# Side-chain swaps in a minibinder against the molybdopterin synthase sulfur carrier subunit

The target was the molybdopterin synthase sulfur carrier subunit from Pseudomonadota.

Target sequence: MSTKAVTDTVVPASNSNSIKVLFFARLREKMGFSEVNFALSQAVTVADLQVLLGEQYPHFFDLPQPILVAVNQEFAGPEQLIAIGDEVAFFPPVTGG

Starting binder: PMEEIMRALLARVKDPGFRRKMLMVFAAAMDDDPESLKRSKEEVKAAMSRDELLRFKRLVQDLMEEVKGSPEAVRFLKAIEKVIDDVLAQ

In silico complex, binder last:
């Protein structure tokens, strides 16, 4: 539950079939943004999401590896499922060079 | 040990909003680029209140006491604390 639904005047379906994707630190710098609502039609794994992100944002494939991933503020492996409405955060490698 | 420390800190907080703010601070503490770090601190300052920062600092200090026998764990916790302190000083 990454974003609490607020009764409001905004009706655009930008969040109806989407997840919130966050990029921290130097990943933010390389991507050029820190946050995006990313459209998904169905649940995918963390590994699948990374492929989809790279297809839409080619700089994603240039990010230093290994990237740490958190799904709804819990660190997750490549096979973790991501559902619509989830929040997925990407972190730079813990061992910097 | 960094991931282990981050998991341990997150385990002490249930609120998703606060947990997300903690992730911002973790990322800043791991950032080795000065310009990126500066922007990470600006993000933390915009997202976290003084009370939230002080609460997080307390969690860091509590865990630091628990893991004082591990120099690597203490070093990372001090890096987290420094980010918090730098933002509080702004």
């Amino acid at each position: 539950m990454s974003t609490k639904a607020v009764t409001d005047t905004v009706v655009p379906a930008s969040n109806s079939n989407s997840i919130k994707v966050l990029f921290f630190a130097r990943l933010r710098e390389k991507m050029g943004f820190s946050e995006v609502n990313f459209a998904l039609s169905q649940a995918v794994t963390v590994a699948d999401l990374q492929v989809l992100l790279g297809e839409q944002y080619p700089h994603f494939f240039d990010l230093p590896q290994p990237i740490l991933v958190a799904v709804n503020q819990e660190f997750a492996g490549p096979e973790q499922l991501i559902a619509i409405g989830d929040e997925v955060a990407f972190f730079p490698p813990v061992t910097g060079g | 040990p960094m991931e282990e420390i981050m998991r341990a800190l997150l385990a002490r907080v249930k609120d998703p909003g606060f947990r997300r703010k903690m992730l911002m601070v973790f990322a800043a503490a791991m950032d080795d680029d000065p310009e990126s770090l500066k922007r990470s601190k600006e993000e933390v300052k915009a997202a976290m209140s003084r009370d939230e920062l002080l609460r997080f600092k307390r969690l860091v200090q509590d865990l630091m006491e628990e893991v004082k026998g591990s120099p690597e764990a203490v070093r990372f916790l001090k890096a987290i604390e420094k980010v918090i302190d730098d933002v509080l000083a702004q």

Every structure and binding outcome here was computed, not measured.

## Leu23Arg

On helix 2, Leu23Arg in the binder greatly weakened predicted binding. Leucine had rested against the target's Phe24, Gln73 and Phe91, whereas arginine could not be placed reliably. Burying a charge beside aromatic rings was probably costly. The starting binder remained the parent, the design on which swaps were made and judged.

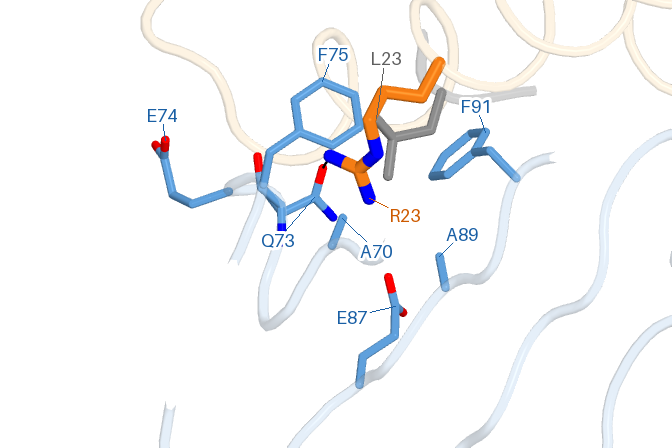
Leu23Arg, with the old side chain gray, the new one orange and target residues, including Gln73 and Phe91, blue. In every panel, a dashed line is a polar contact in that particular model; the text counts only contacts that most of the models share.

## Leu23Tyr

For the Leu23Tyr candidate, the interface was predicted to bind far worse. Tyrosine kept leucine's partners and added a hydrogen bond to the target's Gln73 backbone, but binder Ala27 lost contact with target Phe91. The larger ring may have disturbed the fit around it.

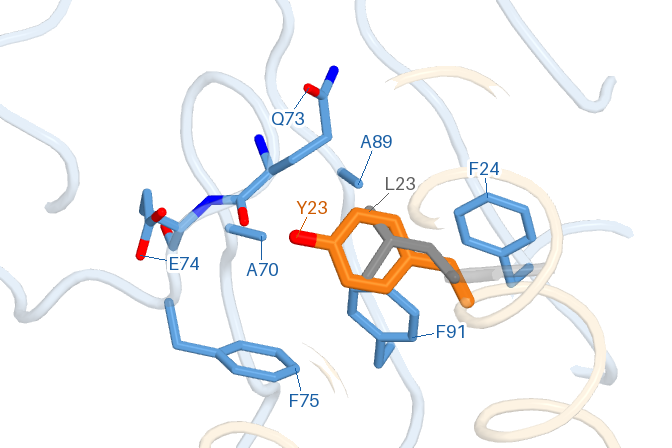
Leu23Tyr among target Phe24, Gln73 and Phe91.

## Glu43Thr

The Glu43Thr swap on helix 3 left predicted affinity about the same. Glutamate had formed a salt bridge with target Arg28, which threonine only grazed, so that bridge appeared dispensable. The swap was not kept.

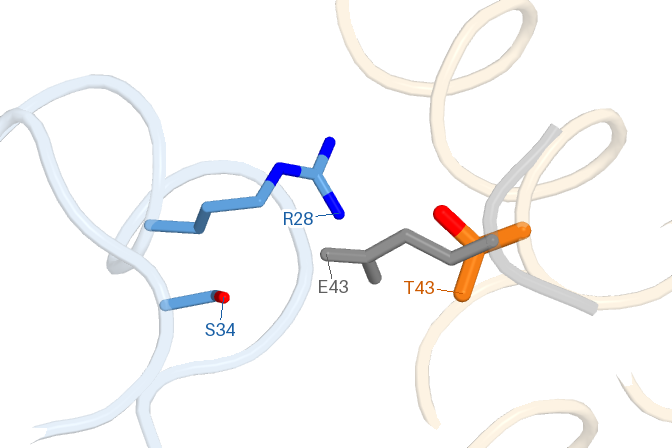
Glu43Thr beside target Arg28 and Ser34.

## Ala27Arg

On helix 2, Ala27Arg in the binder sharply weakened modelled binding. Alanine had sat against the target's Phe24 and Phe91, and no trustworthy placement emerged for arginine. There was probably too little room for a long, charged side chain.

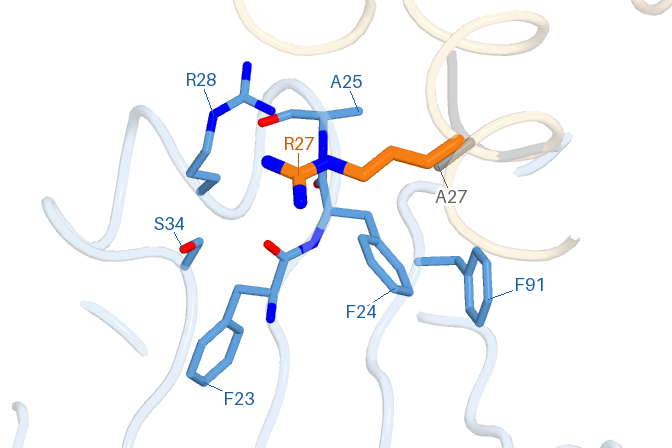
Ala27Arg, overlaid on the parent's pose, near target Phe24, Ala25 and Phe91.

## Asp31Gln

For the Asp31Gln candidate, computed binding was far worse. This loop position still touched target Ala25, but binder Met30 lost target Phe91, and binder Ser36 lost its hydrogen bonds to the backbone of target Ala25 and Arg26. The longer, neutral side chain seemed to unsettle its neighbours.

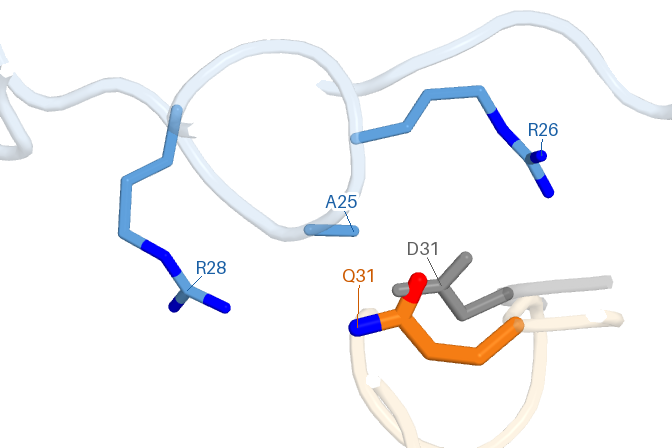
Asp31Gln with target Ala25, Arg26 and Arg28.

## Ser40Arg

The Ser40Arg swap on helix 3 severely compromised predicted affinity. Serine had hydrogen-bonded to target Arg28. Arginine reached target Ala25 and paired with Glu29, but brought positive charge close to Arg28, while binder Ser36 lost its hold on target Ala25 and Arg26. Both bulk and repulsion may have contributed.

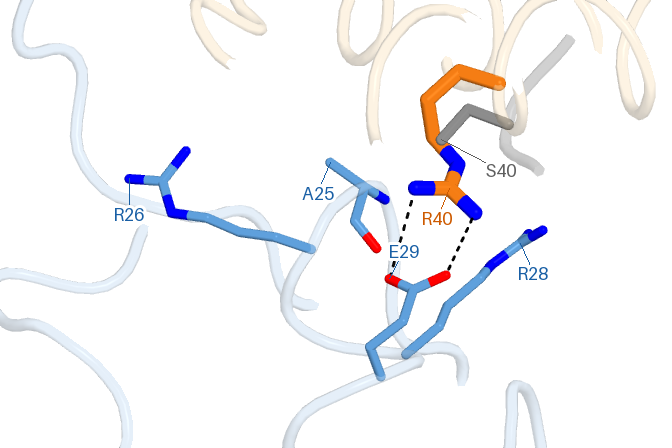
Ser40Arg near target Ala25, Arg28 and Glu29.

## Asp31Trp

In the binder's loop, Asp31Trp greatly weakened predicted binding. Tryptophan extended the contact from target Ala25 to Arg26 and Glu29, yet binder Ser36 again lost its bonds to the target backbone, and binder Asp33 lay near the similarly charged target Glu29. Together with glutamine, this suggested a preference for a short, acidic residue.

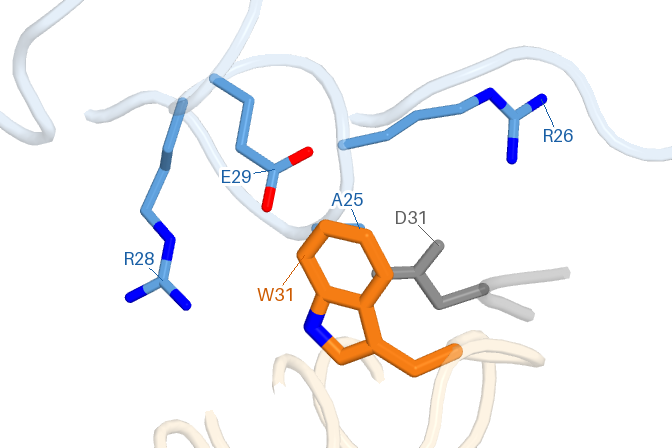
Asp31Trp beside target Ala25, Arg26 and Glu29.

## Pro16Met

For the Pro16Met candidate, the interface was expected to bind worse. Proline, on helix 2, had only brushed target Gln73, and methionine merely skimmed Asn72 and Gln73. Binder Arg39 gained contact with target Glu29. These contacts did not explain the decline.

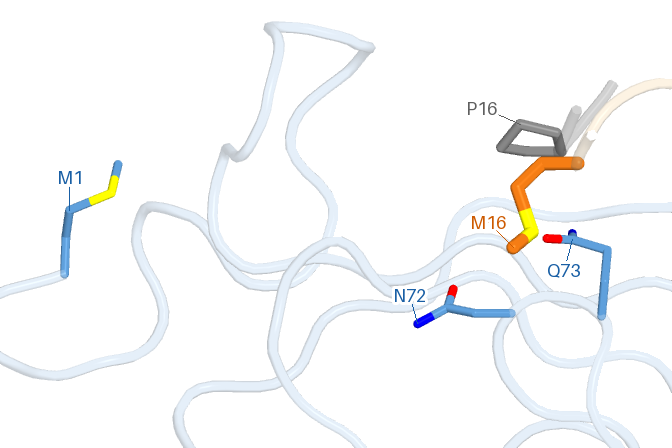
Pro16Met with target Met1, Asn72 and Gln73.

## Ser36Glu

The Ser36Glu swap on helix 3 compromised modelled affinity. Serine had hydrogen-bonded to target Arg28 and the backbone of Ala25 and Arg26. Glutamate traded these bonds for a salt bridge to Arg28, close to the negative Glu29. Salt bridges from binder Asp32 to target Arg26 and binder Arg39 to target Glu29 also disappeared, probably outweighing the gain.

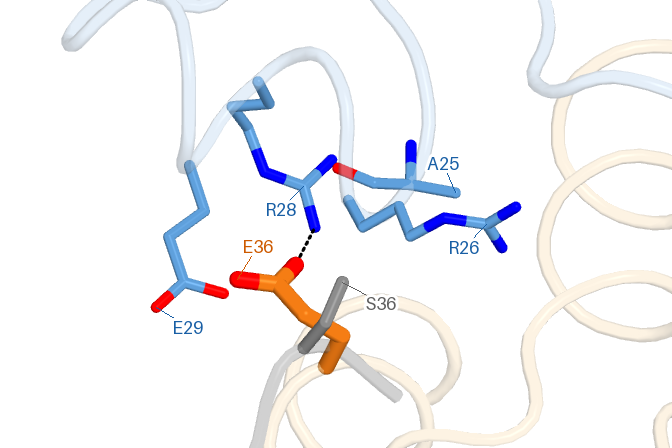
Ser36Glu among target Arg26, Arg28 and Glu29.

## Ser36Gln

At the same binder position, Ser36Gln weakened predicted binding. Glutamine lay against target Arg26 and hydrogen-bonded to Glu29, but serine's bonds were gone, as was binder Arg39's salt bridge. Since a neutral replacement also hurt, charge alone seemed an insufficient explanation.

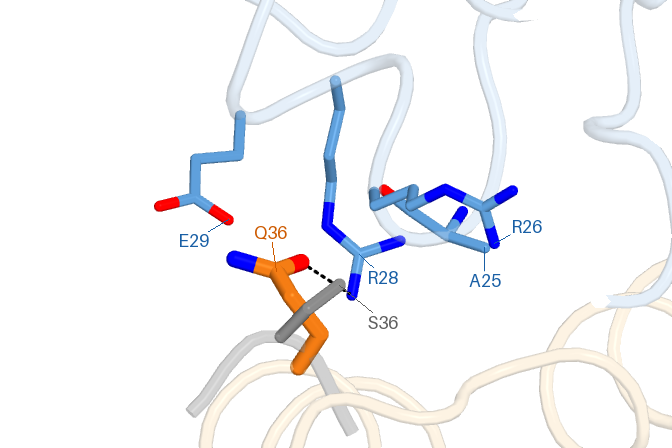
Ser36Gln near target Arg26, Arg28 and Glu29.

## Arg20Val

For the Arg20Val candidate, modelled binding was far worse. Arginine had reached from helix 2 to form a salt bridge with target Glu87. Valine touched target Gln73 instead, and binder Arg19 lost its hydrogen bond to that residue's backbone. Length and positive charge both probably mattered.

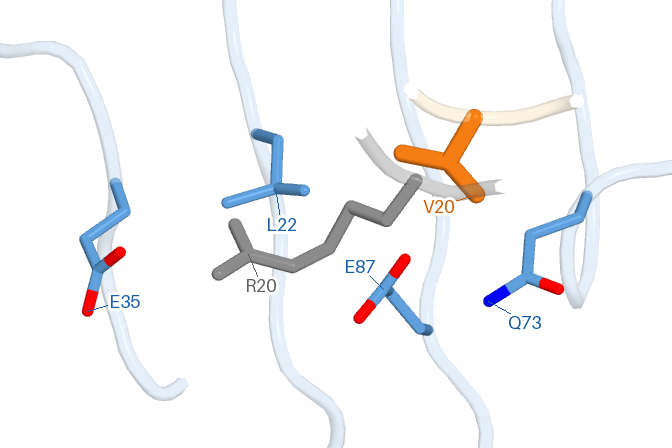
Arg20Val with target Gln73 and Glu87.

## Ser36Asp

The Ser36Asp swap reduced predicted affinity. Aspartate kept a hydrogen bond to the target's Arg26 backbone and paired with Arg28, but touched Ala25 without bonding to it. None of the replacements reproduced serine's bonding pattern, suggesting that its small hydroxyl suited this spot.

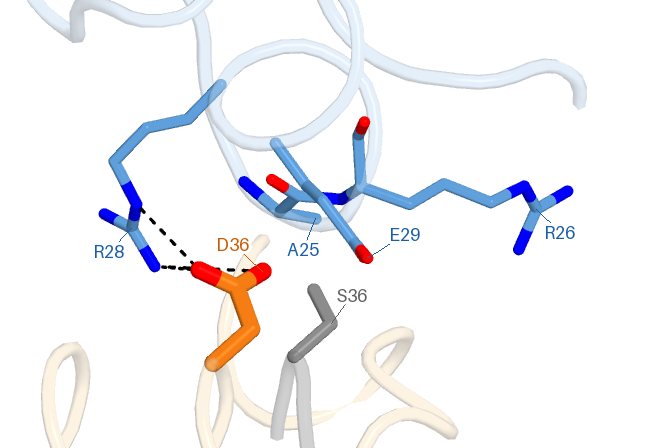
Ser36Asp beside target Ala25, Arg26 and Arg28.

## Ser40Glu

On helix 3, Ser40Glu in the binder weakened computed binding. Glutamate replaced serine's hydrogen bond to target Arg28 with a salt bridge and bonded to the Ala25 backbone, but binder Ser36 lost a hydrogen bond to Arg28. Long residues of either charge thus disturbed Ser36, pointing to size as a likely problem.

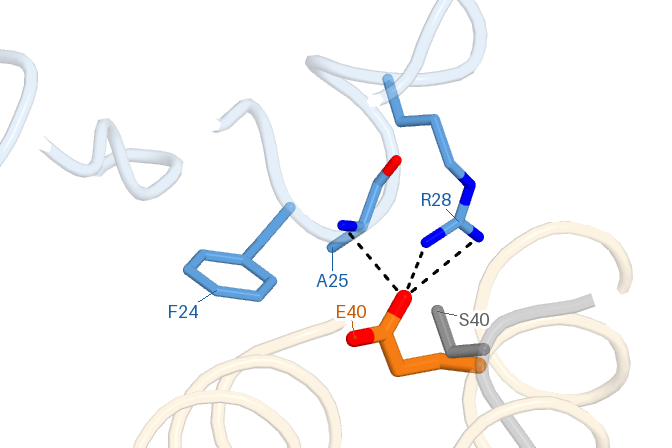
Ser40Glu with target Phe24, Ala25 and Arg28.

## Ala27Gly

For the Ala27Gly candidate, the interface was predicted to bind better. Without alanine's methyl group, the position only grazed target Phe24, Ala25 and Phe91. Binder Met30 gained contact with target Pro92, although binder Ser36 no longer leaned on target Arg26. Removing bulk may have let helix 2 settle more favourably, despite glycine's usual cost in a helix. This candidate became the parent.

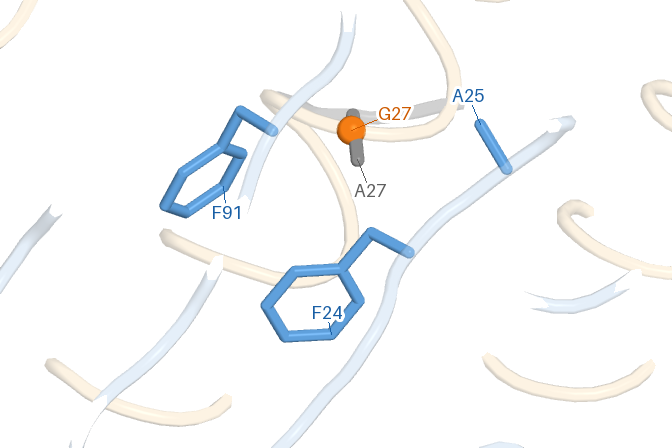
Ala27Gly near target Phe24, Ala25 and Phe91.

## Arg7Trp

The Arg7Trp swap on helix 1 severely compromised predicted affinity relative to the new parent. Arginine had lain against target Phe75 and hydrogen-bonded to its backbone. Tryptophan met Glu74 instead, and binder Glu3 shifted from target Phe75 to Leu68, hinting that the bulky ring displaced the helix.

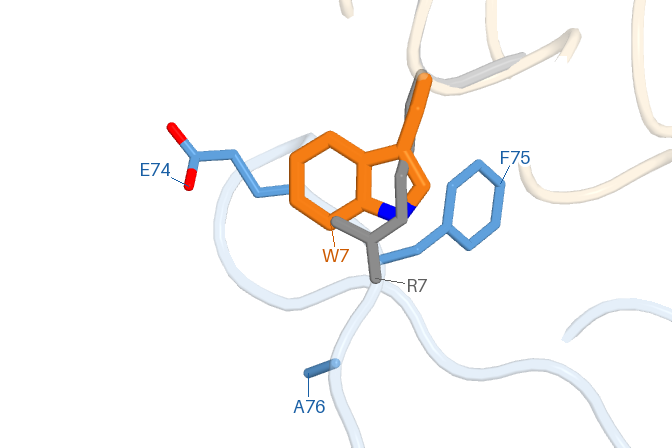
Arg7Trp beside target Glu74, Phe75 and Ala76.

## Arg39Gly

On helix 3, Arg39Gly in the binder weakened modelled binding. Glycine removed a positive charge from beside target Arg28, but also gave up the salt bridge to target Glu29. That loss, perhaps with a more flexible helix, apparently outweighed any relief from repulsion.

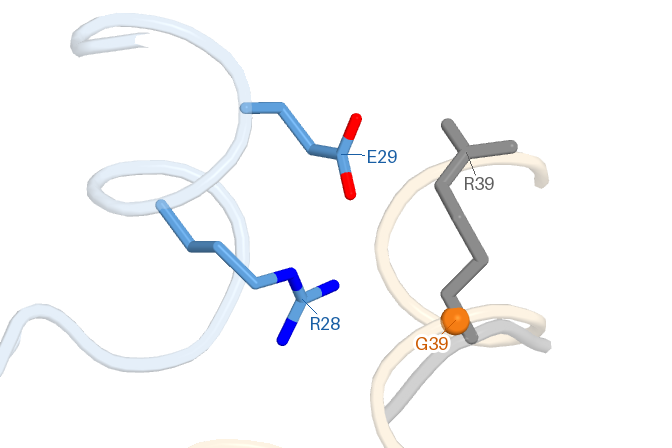
Arg39Gly with target Arg28 and Glu29.

## Met24Tyr

For the Met24Tyr candidate, computed binding was better. Both side chains reached from helix 2 to the target's Phe24, so no new partner explained the gain. A rigid aromatic ring may simply have matched phenylalanine better than flexible methionine did. The parent now carried Ala27Gly+Met24Tyr.

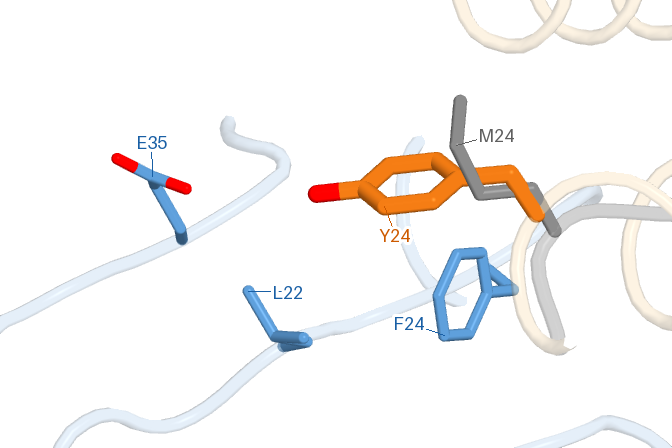
Met24Tyr near target Leu22, Phe24 and Glu35.

## Leu23Phe

The Leu23Phe swap lowered predicted affinity. Phenylalanine retained leucine's contacts with target Phe24 and Phe91 and added Ala70, Gln73 and Ala89. As with tyrosine here, extra contacts brought no benefit, probably because leucine's shape fitted better than a ring.

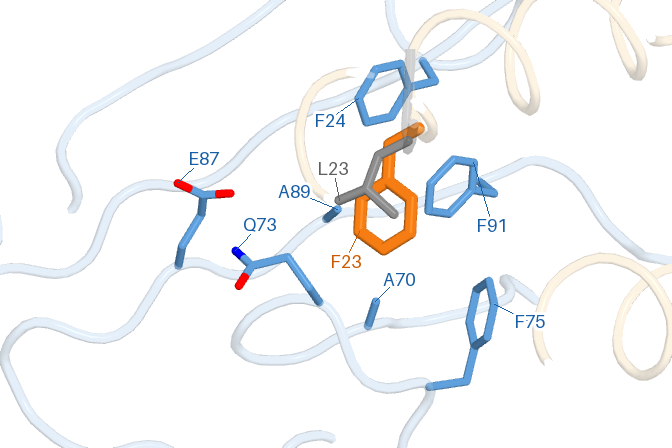
Leu23Phe among target Phe24, Ala70, Gln73, Ala89 and Phe91.

## Arg7Ile

On helix 1, Arg7Ile in the binder left predicted binding essentially unchanged. Isoleucine scarcely reached target Phe75 and lacked arginine's bond to its backbone. Tryptophan's penalty therefore probably came from its bulk more than from losing arginine. The parent was retained.

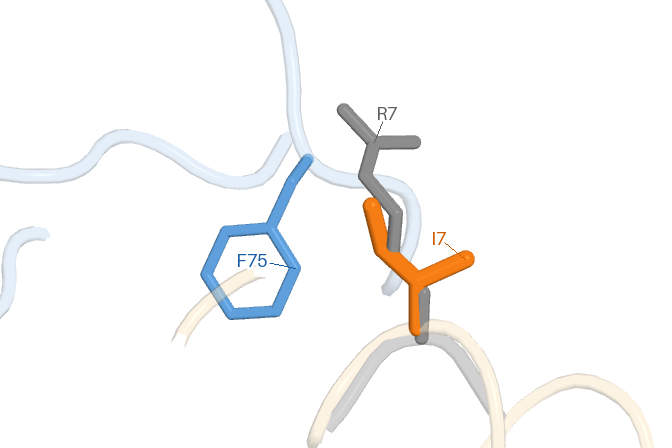
Arg7Ile beside target Phe75.

## The resulting binder and what the target favoured

The best design was Ala27Gly+Met24Tyr, which had a confidently modelled interface and was predicted to bind far better than the starting binder.

Final sequence: PMEEIMRALLARVKDPGFRRKMLYVFGAAMDDDPESLKRSKEEVKAAMSRDELLRFKRLVQDLMEEVKGSPEAVRFLKAIEKVIDDVLAQ

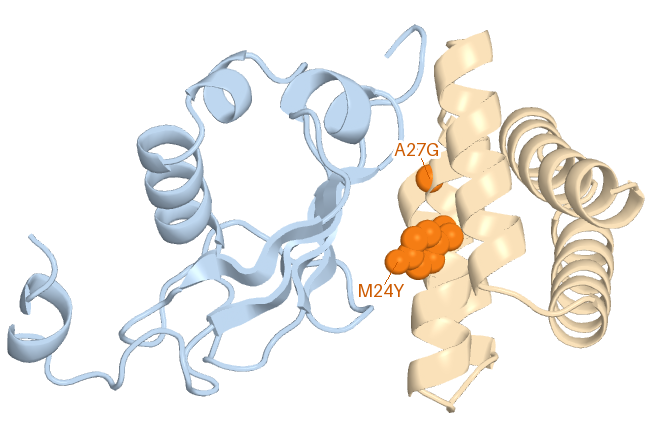
The whole complex, with the target pale blue, the binder pale orange and Ala27Gly+Met24Tyr marked by orange spheres.

At the target's Phe24 and Phe91, the predictions favoured a closely fitted hydrophobic surface: binder Leu23, an aromatic Tyr24, a minimal Gly27 and Met30. Alongside it, binder Arg20 supplied a long, positive partner for target Glu87. Binder Arg19 paired with target Glu74, Met6 and Leu10 covered target Phe75, and Met2 met target Val94, though these binder positions, like Met30, were never varied.

Along the target's stretch from Ala25 to Glu29, the predictions favoured short polar binder residues, namely Asp31, Ser36 and Ser40, with Arg39 reaching target Glu29. Binder positions 7 and 43 were more forgiving, accepting isoleucine and threonine respectively.

The models argued against arginine at binder positions 23 and 27, aromatic rings at 7, 23 and 31, longer side chains at 31, 36 and 40, shortening Arg20 or Arg39, and methionine in place of Pro16. Overall, they favoured a good fit that preserved neighbouring interactions over larger side chains that simply touched more of the target.